The target is a PrcB C-terminal domain-containing protein from Paracoccaceae.

Target sequence: MRHGPLILGCLLGLAGCSYEIPDFLGREGAGTGAYQLRPDPPPEPVAIPLRDAVVDQGLYGLILRVYGVAPTQGYYAGDLLAENGGEPDAAGVLAYQLVAVPPDVVEAVGPTRTREIEAALFIPALALKKVKTVRITGADQVRTLRLP

Starting minibinder sequence: MRYEVLSVFVQFVPSRNEDYIQLYVLWEEGQAYRVEVSYDKDTGVFYLEKVRRLSDGEKEFVLRSRR

Predicted structure:
């Protein structure tokens, strides 16, 4: 899986411009004034076809990284939605769904690279005490990752 | 006021000519955040979509993770 560095490709895709993201904390009185607000809430996300899921363990917990490929271009805001309120079930299964917000209009299918969706979630060690497996559901398949 | 980008993932929305930008950032005071921002490439407008402060545990992962 040498293909995990989607982020590096995206940085280069910024065309040599660093995005100078305006101050998002608002601590200095002028912070969030550089942002506009959207009038409507975002559309509901939908399940995304699943490509891969990996666990990256450390001292304080683990990061779950999940990769998918949307049906067309224009999907955004990739995320992992918890099932069962983010708690494991009686069998120790902690479950998530890979989702993203669909485009407002029908988009071209496009090459795979233009449709890639990535989401990550940190699970602290205390939350893992009763967890034996992590289950990831995509639009097309389910992946189950056993924890040691 | 100032931050360092630790990682970024960008999703393009062709119909709106917008980039949806998902970031992990390290702020000057040492706090780390997950930030999601939209950028309208036609108007130059930013929209702040989500901001979440990272716990110390998550911050350690992001600082050690390769991207």
């Amino acid at each position: 899986m040498r293909h995990g560095p989607l982020i590096l490709g995206c940085l280069l895709g910024l065309a040599g411009c660093s995005y100078e993201i305006p101050d998002f904390l608002g601590r200095e009185g002028a912070g969030t004034g550089a942002y506009q607000l959207r009038p409507d809430p975002p559309p509901e996300p939908v399940a995304i076809p699943l490509r891969d899921a990996v666990v990256d363990q450390g001292l304080y917990g683990l990061i779950l990284r999940v990769y998918g490929v949307a049906p067309t271009q224009g999907y955004y805001a990739g995320d992992l939605l918890a099932e069962n309120g983010g708690e494991p079930d009686a069998a120790g299964v902690l479950a998530y769904q890979l989702v993203a917000v669909p485009p407002d209009v029908v988009e071209a299918v496009g090459p795979t690279r233009t449709r890639e969706i990535e989401a990550a979630l940190f699970i602290p060690a205390l939350a893992l005490k009763k967890v034996k497996t992590v289950r990831i559901t995509g639009a097309d398949q389910v992946r189950t990752l056993r924890l040691p | 006021m100032r931050y360092e980008v630790l990682s970024v993932f960008v999703q393009f929305v062709p119909s709106r000519n917008e980039d949806y930008i998902q970031l992990y950032v390290l702020w000057e005071e040492g706090q780390a955040y997950r930030v999601e921002v939209s950028y309208d490439k036609d108007t130059g407008v930013f929209y702040l979509e989500k901001v979440r402060r990272l716990s110390d545990g998550e911050k350690e992962f992001v600082l050690r993770s390769r991207r």

All structures and changes in binding described here come from computational prediction, and none has been measured experimentally.

The first candidate makes the substitution F12->V in the binder's first strand, and predicted affinity falls sharply. F12 only grazes target G74, and valine is similarly marginal against G74 and Y75. Farther away, binder S65 loses its hydrogen bond to target R65. The local contacts do not explain so large an effect, and the starting design remains the baseline.

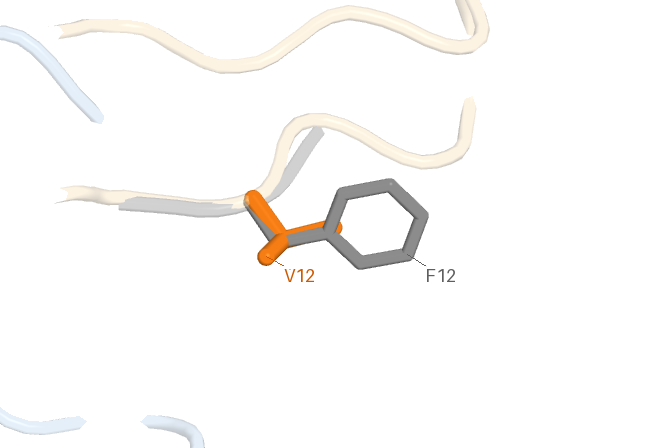
F12->V, with no target residue near enough to draw; in the close-ups, old side chains are gray, new ones orange and target residues blue. These views use one predicted model apiece and draw its polar contacts as dashes; some don't hold up in repeat predictions, and the text doesn't count them.

With P14->K, in the loop after that strand, the modelled interface deteriorates markedly. Proline rests against target Q73 and E107, whereas lysine keeps only E107 and forms no salt bridge with it. Binder Q11 also loses its hydrogen bond to the backbone of target G78. Proline's rigidity may help hold this loop in a shape that suits the target.

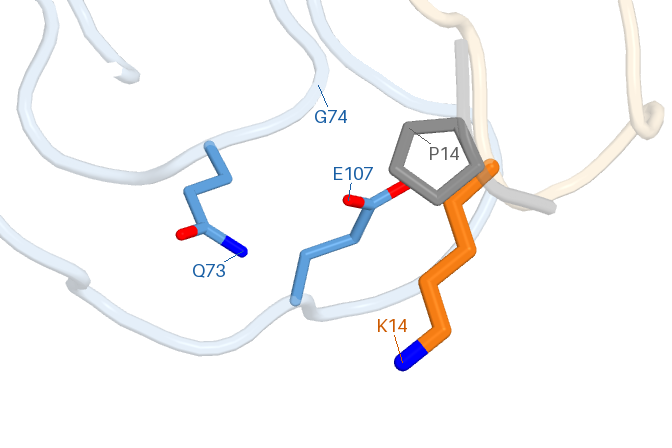
P14->K beside target Q73, G74 and E107.

Q22->H, in the second strand, is expected to reduce affinity. The glutamine hydrogen-bonds to the backbone of target G78, while histidine simply lies against A77. A flexible amide probably reaches this backbone group more easily than a shorter, stiffer side chain can.

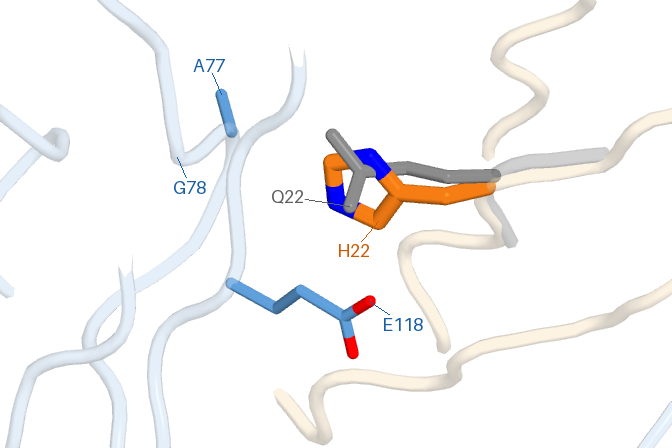
Q22->H with target A77, G78 and E118.

The next candidate combines Y3->W and E18->K, and the modelled interaction gets much weaker. In the baseline, binder Y3 lies against target I21 and hydrogen-bonds to its backbone, while binder E18 forms a salt bridge with target R38. Lysine would bring a positive charge near that arginine, but the candidate has no reliable placement on the target, and the two effects cannot be separated.

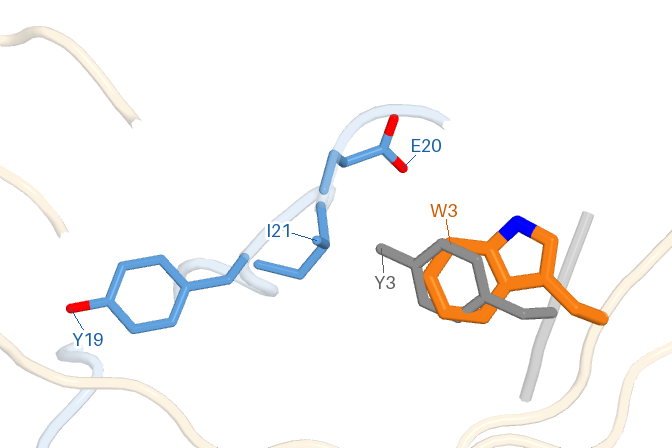
Y3->W near target Y19, E20 and I21, with the candidate superposed on the baseline's pose.

Predicted affinity drops steeply with Y20->W in the second strand. Tryptophan contacts target Y76 and A77, just as tyrosine does, but the binder shifts, and F61 in its helix loses touch with target Q57 and G58. The larger ring may fit here only by displacing the binder.

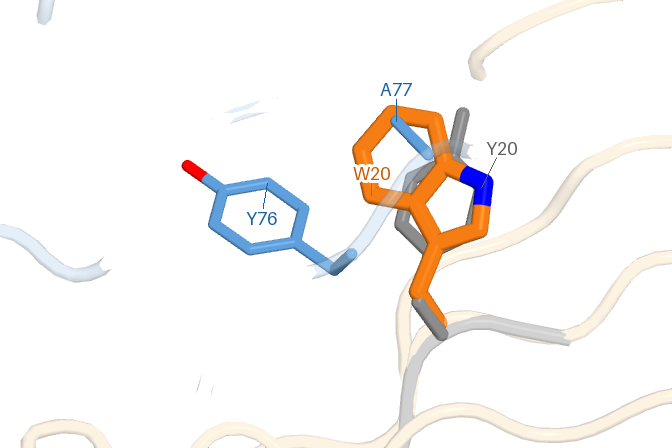
Y20->W against target Y76 and A77.

D19->Y, one position earlier, is expected to reduce affinity greatly. The binder's aspartate sits against target Y19 and hydrogen-bonds to it, whereas the new tyrosine finds no stable partner. The binder moves, gaining some contacts through V5, L48 and E49 while losing others along its first strand. A short hydrogen-bond acceptor seems better matched to this site than a bulky ring.

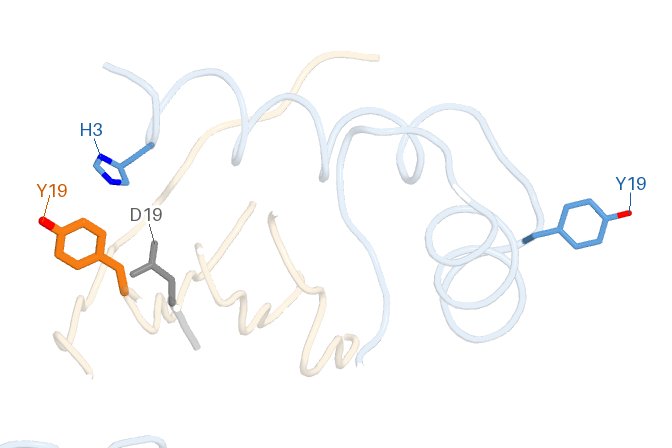
D19->Y in the binder, shown with target H3 and Y19.

When E29->W and E58->W are introduced together, the modelled interface deteriorates substantially. The loop residue E29 gives up its salt bridge with target R27, and its replacement makes no lasting contact. In the helix, E58 lies against target F122, but W58 meets I123, P124 and A127 instead. The binder is repositioned and its Y3 leaves target I21, so the new hydrophobic contacts apparently do not make up for the disruption.

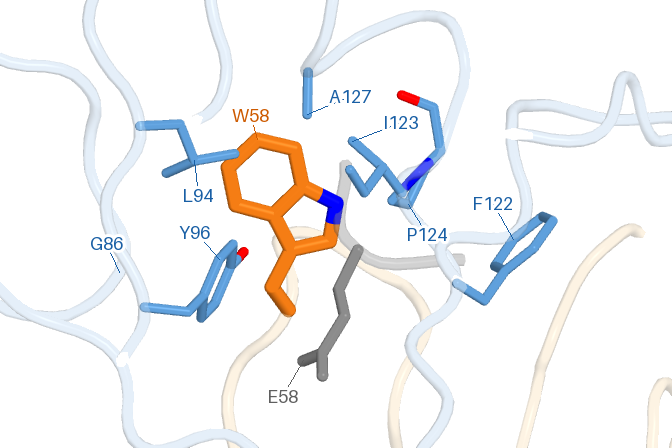
E58->W with target residues including F122, I123, P124 and A127, the old binder being superposed on the new pose.

Pairing I21->T with E58->D makes the modelled interaction far weaker. Binder I21 normally covers part of target Y19, and binder E58 reaches target F122. Both replacements are smaller, and threonine is also more polar, which could erode this packing. The predicted arrangement is too uncertain to show whether either does so.

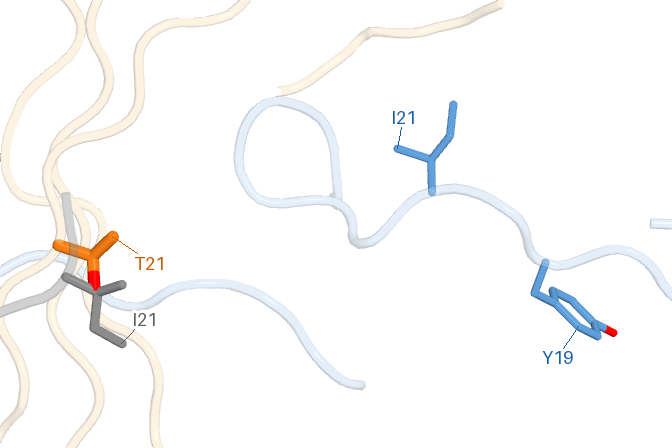
I21->T in the binder, near target Y19 and I21.

For F9->M with D19->I, predicted affinity again falls a long way, and no dependable binding mode emerges. The ring of binder F9 ordinarily contacts target C10, I117 and E118, and methionine lacks its flat, rigid surface. Isoleucine cannot reproduce the aspartate's hydrogen bond to target Y19. Either change could be responsible.

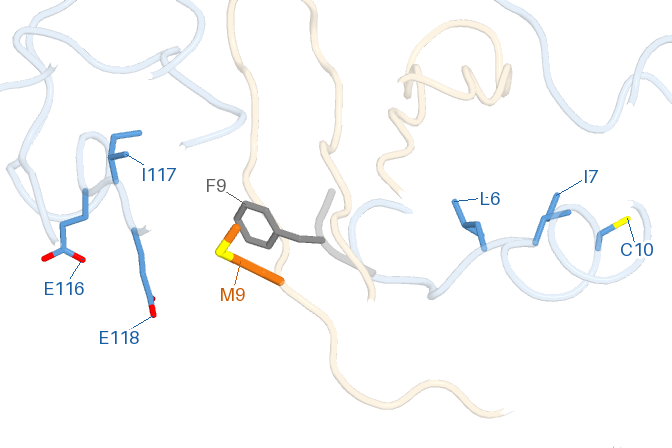
F9->M among target L6, I7, C10, E116, I117 and E118.

Two loop substitutions, R16->H and E29->L, are together expected to reduce affinity severely. Although close to the like charge of target R38, binder R16 hydrogen-bonds to target Y76 and forms a salt bridge with D104. Histidine is shorter and mostly uncharged, and leucine cannot maintain the ion pair between E29 and target R27. These losses are plausible causes, but the complex is too poorly defined to confirm them.

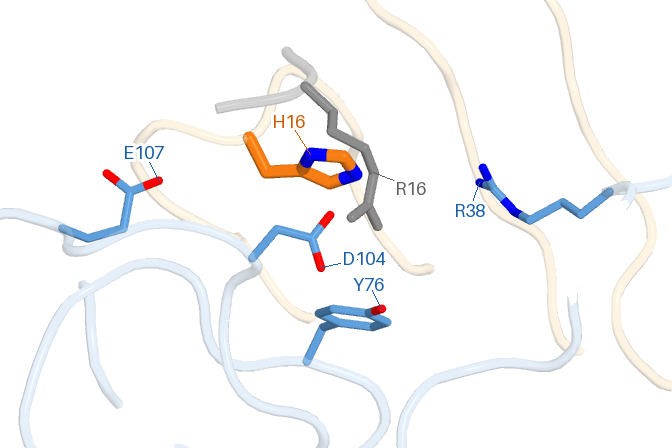
R16->H with target R38, Y76, D104 and E107, the candidate being overlaid on the baseline's pose.

With M1->K and Y47->L, the modelled interaction gets weaker. Binder M1 touches target E28, but lysine does not settle there despite its complementary charge. In the fourth strand, Y47 spans target Q36, L37 and R38, and the smaller leucine misses L37. Binder Q11 and Q22 also lose their hydrogen bonds to target G78. Reduced coverage at both substituted sites may contribute.

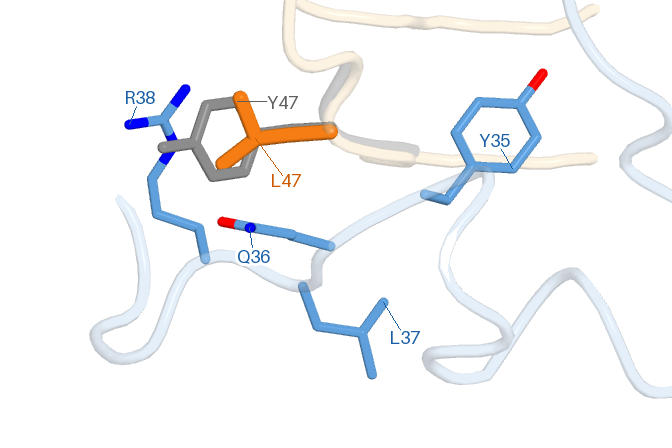
Y47->L along target Y35, Q36, L37 and R38.

The combination of Y3->F and Q22->I brings a large fall in predicted affinity. It removes the hydroxyl that bonds to the backbone of target I21 and the amide that bonds to the backbone of target G78. The binder cannot be placed with confidence. The histidine result suggests that losing Q22 matters, but this pair does not establish each substitution's share.

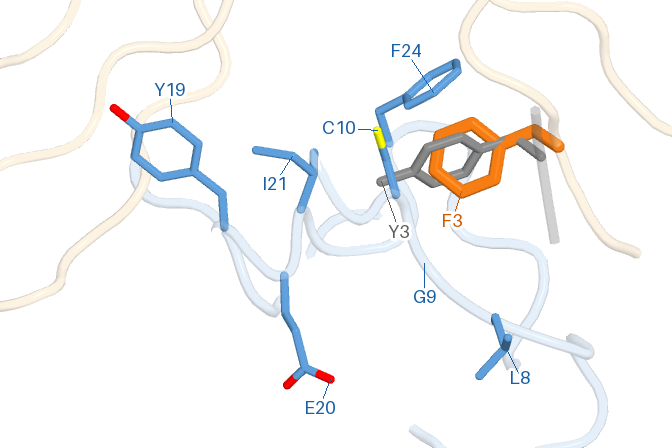
Y3->F with nearby target residues, including Y19, I21 and F24.

The modelled interface deteriorates considerably with P14->L and D19->K. Leucine keeps the contact with target Q73 and makes a backbone hydrogen bond to E107, but lysine has no consistent partner in place of the aspartate's bond to target Y19. As with P14->K, binder F9, Q11 and Y39 lose contacts with target I117, G78 and Y19, respectively. This is compatible with a structural role for the proline, although the second substitution clouds the comparison.

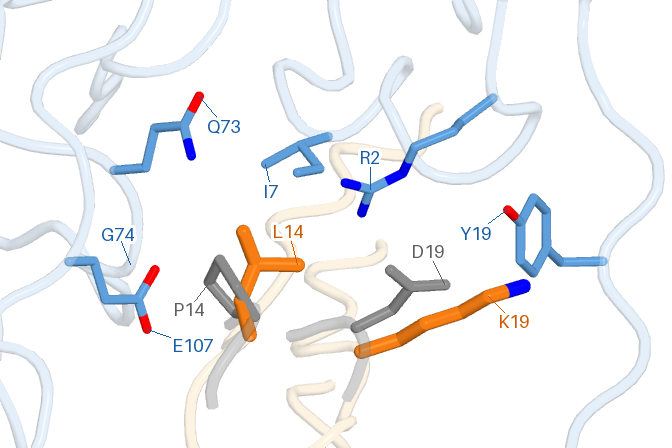
P14->L and D19->K, with target residues including Y19, Q73 and E107.

The next candidate joins Y3->F to F61->E, and predicted affinity rises. Binder F3 gives up the hydrogen bond to target I21 but packs against both I21 and F24. In the helix, F61 lies across target Q57, G58, G61, L62, I63 and F122. Glutamate retains G58, I63 and F122, adds Y60, and hydrogen-bonds to the backbone of L59 and Y60, which suggests that this loop offers backbone NH groups to a carboxylate. Binder L48 also gains a backbone hydrogen bond with target Q36. Neither substitution can be credited alone, and both are carried into the new baseline.

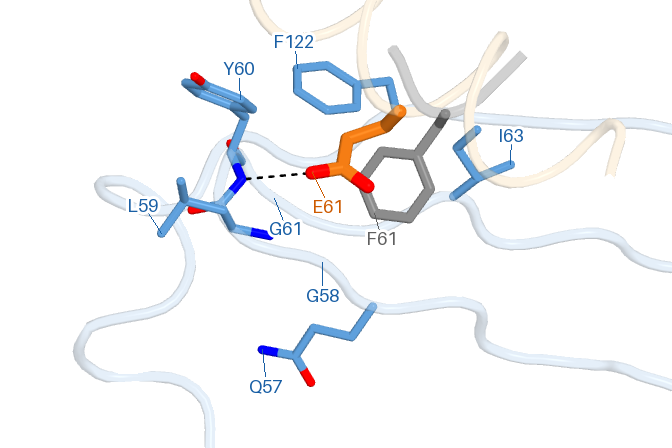
F61->E beside target Q57 to G61, I63 and F122.

Against this baseline, L48->F with E49->K in the fourth strand is expected to reduce affinity. Phenylalanine preserves the leucine's contacts with target F24, Y35 and Q36 and adds L25. Lysine, however, replaces a salt bridge to target R38 with a close approach of like charges. The binder shifts, and its Y33 loses target L25. Repulsion is a likely factor, though crowding by the larger ring is also possible, and neither substitution is kept.

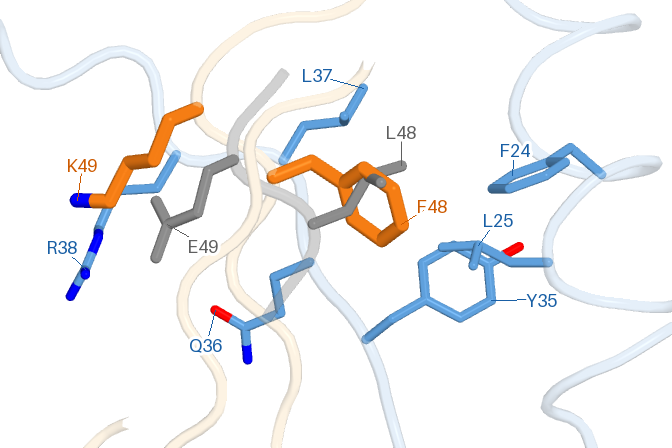
L48->F and E49->K with target F24, L25 and Y35 to R38.

F3->L leaves predicted affinity essentially unchanged. Leucine still contacts target I21 but no longer reaches F24. Elsewhere, binder V5 and P14 pick up target L12 and Q73, while binder Q11 loses G78 and I117. An aromatic ring therefore seems dispensable at this position, although the baseline retains F3.

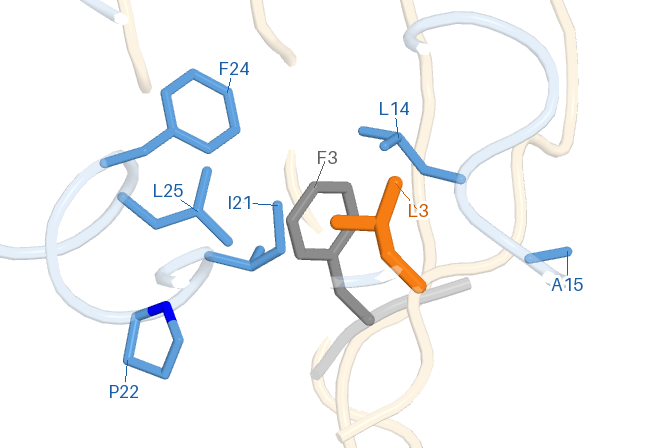
F3->L with target residues including I21, P22, F24 and L25.

With V62->M in the helix, the modelled interface improves. Both valine and methionine pack against target I63. Binder P14 gains a contact with target Q73, and binder Q11 loses one with I117. The longer, more flexible methionine may fit the isoleucine more closely, although the contacts alone do not account for the gain. This substitution is retained.

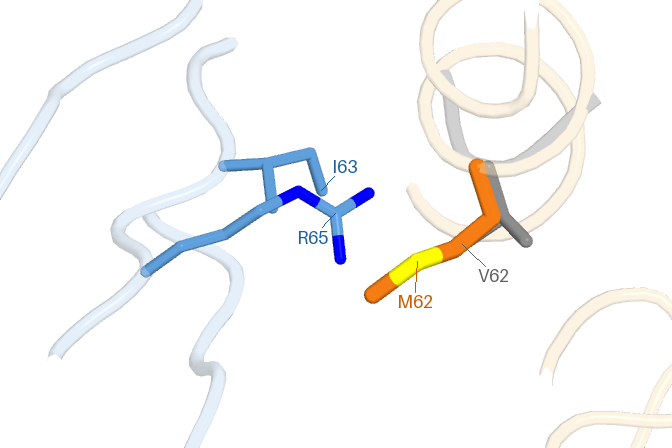
V62->M next to target I63 and R65.

The best design overall carries Y3->F, F61->E and V62->M. Its modelled interaction is much stronger than that of the starting design, and its interface is predicted with confidence.

Final sequence: MRFEVLSVFVQFVPSRNEDYIQLYVLWEEGQAYRVEVSYDKDTGVFYLEKVRRLSDGEKEEMLRSRR

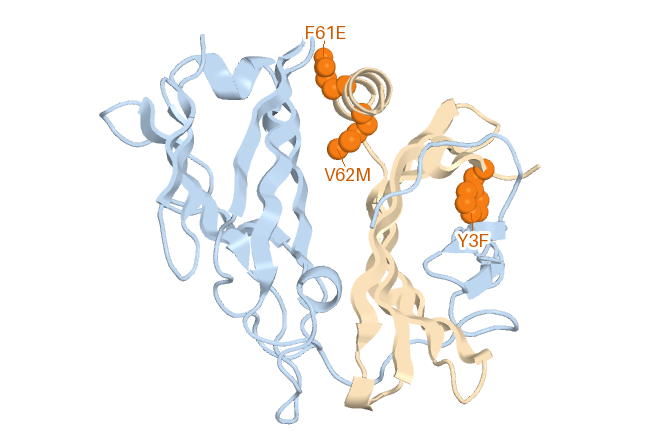
The final complex, with the target in pale blue, the binder in pale orange and the side chains that differ from the start as orange spheres.

The predictions favor a binder that covers the target's hydrophobic stretch around I21, F24 and L25 and continues onto Y35. Nonpolar and aromatic residues at binder positions 3, 25, 27, 33, 35, 46 and 48 provide this cover, with phenylalanine and leucine about equally suitable at position 3. The backbones of binder F46 and L48 pair with target Q36, and the acidic E18 and E49 complement target R38.

Around these contacts, the favored side chains are closely matched in size and polarity: aspartate at binder position 19 for target Y19, tyrosine at 20 for target Y76 and A77, and glutamine at 22 for the backbone of target G78. Proline at 14 and phenylalanine at 12 are also preferred, the latter for unclear reasons. In the helix, the best model uses glutamate at 61 to bond to the backbone of target L59 and Y60, and methionine at 62 to cover target I63.

The predictions argue against larger rings at positions 19 and 20 and against replacing P14 or Q22. On the less direct evidence of paired substitutions, they also discourage lysine near target R38 and the removal of the charged residues at binder positions 16 and 29.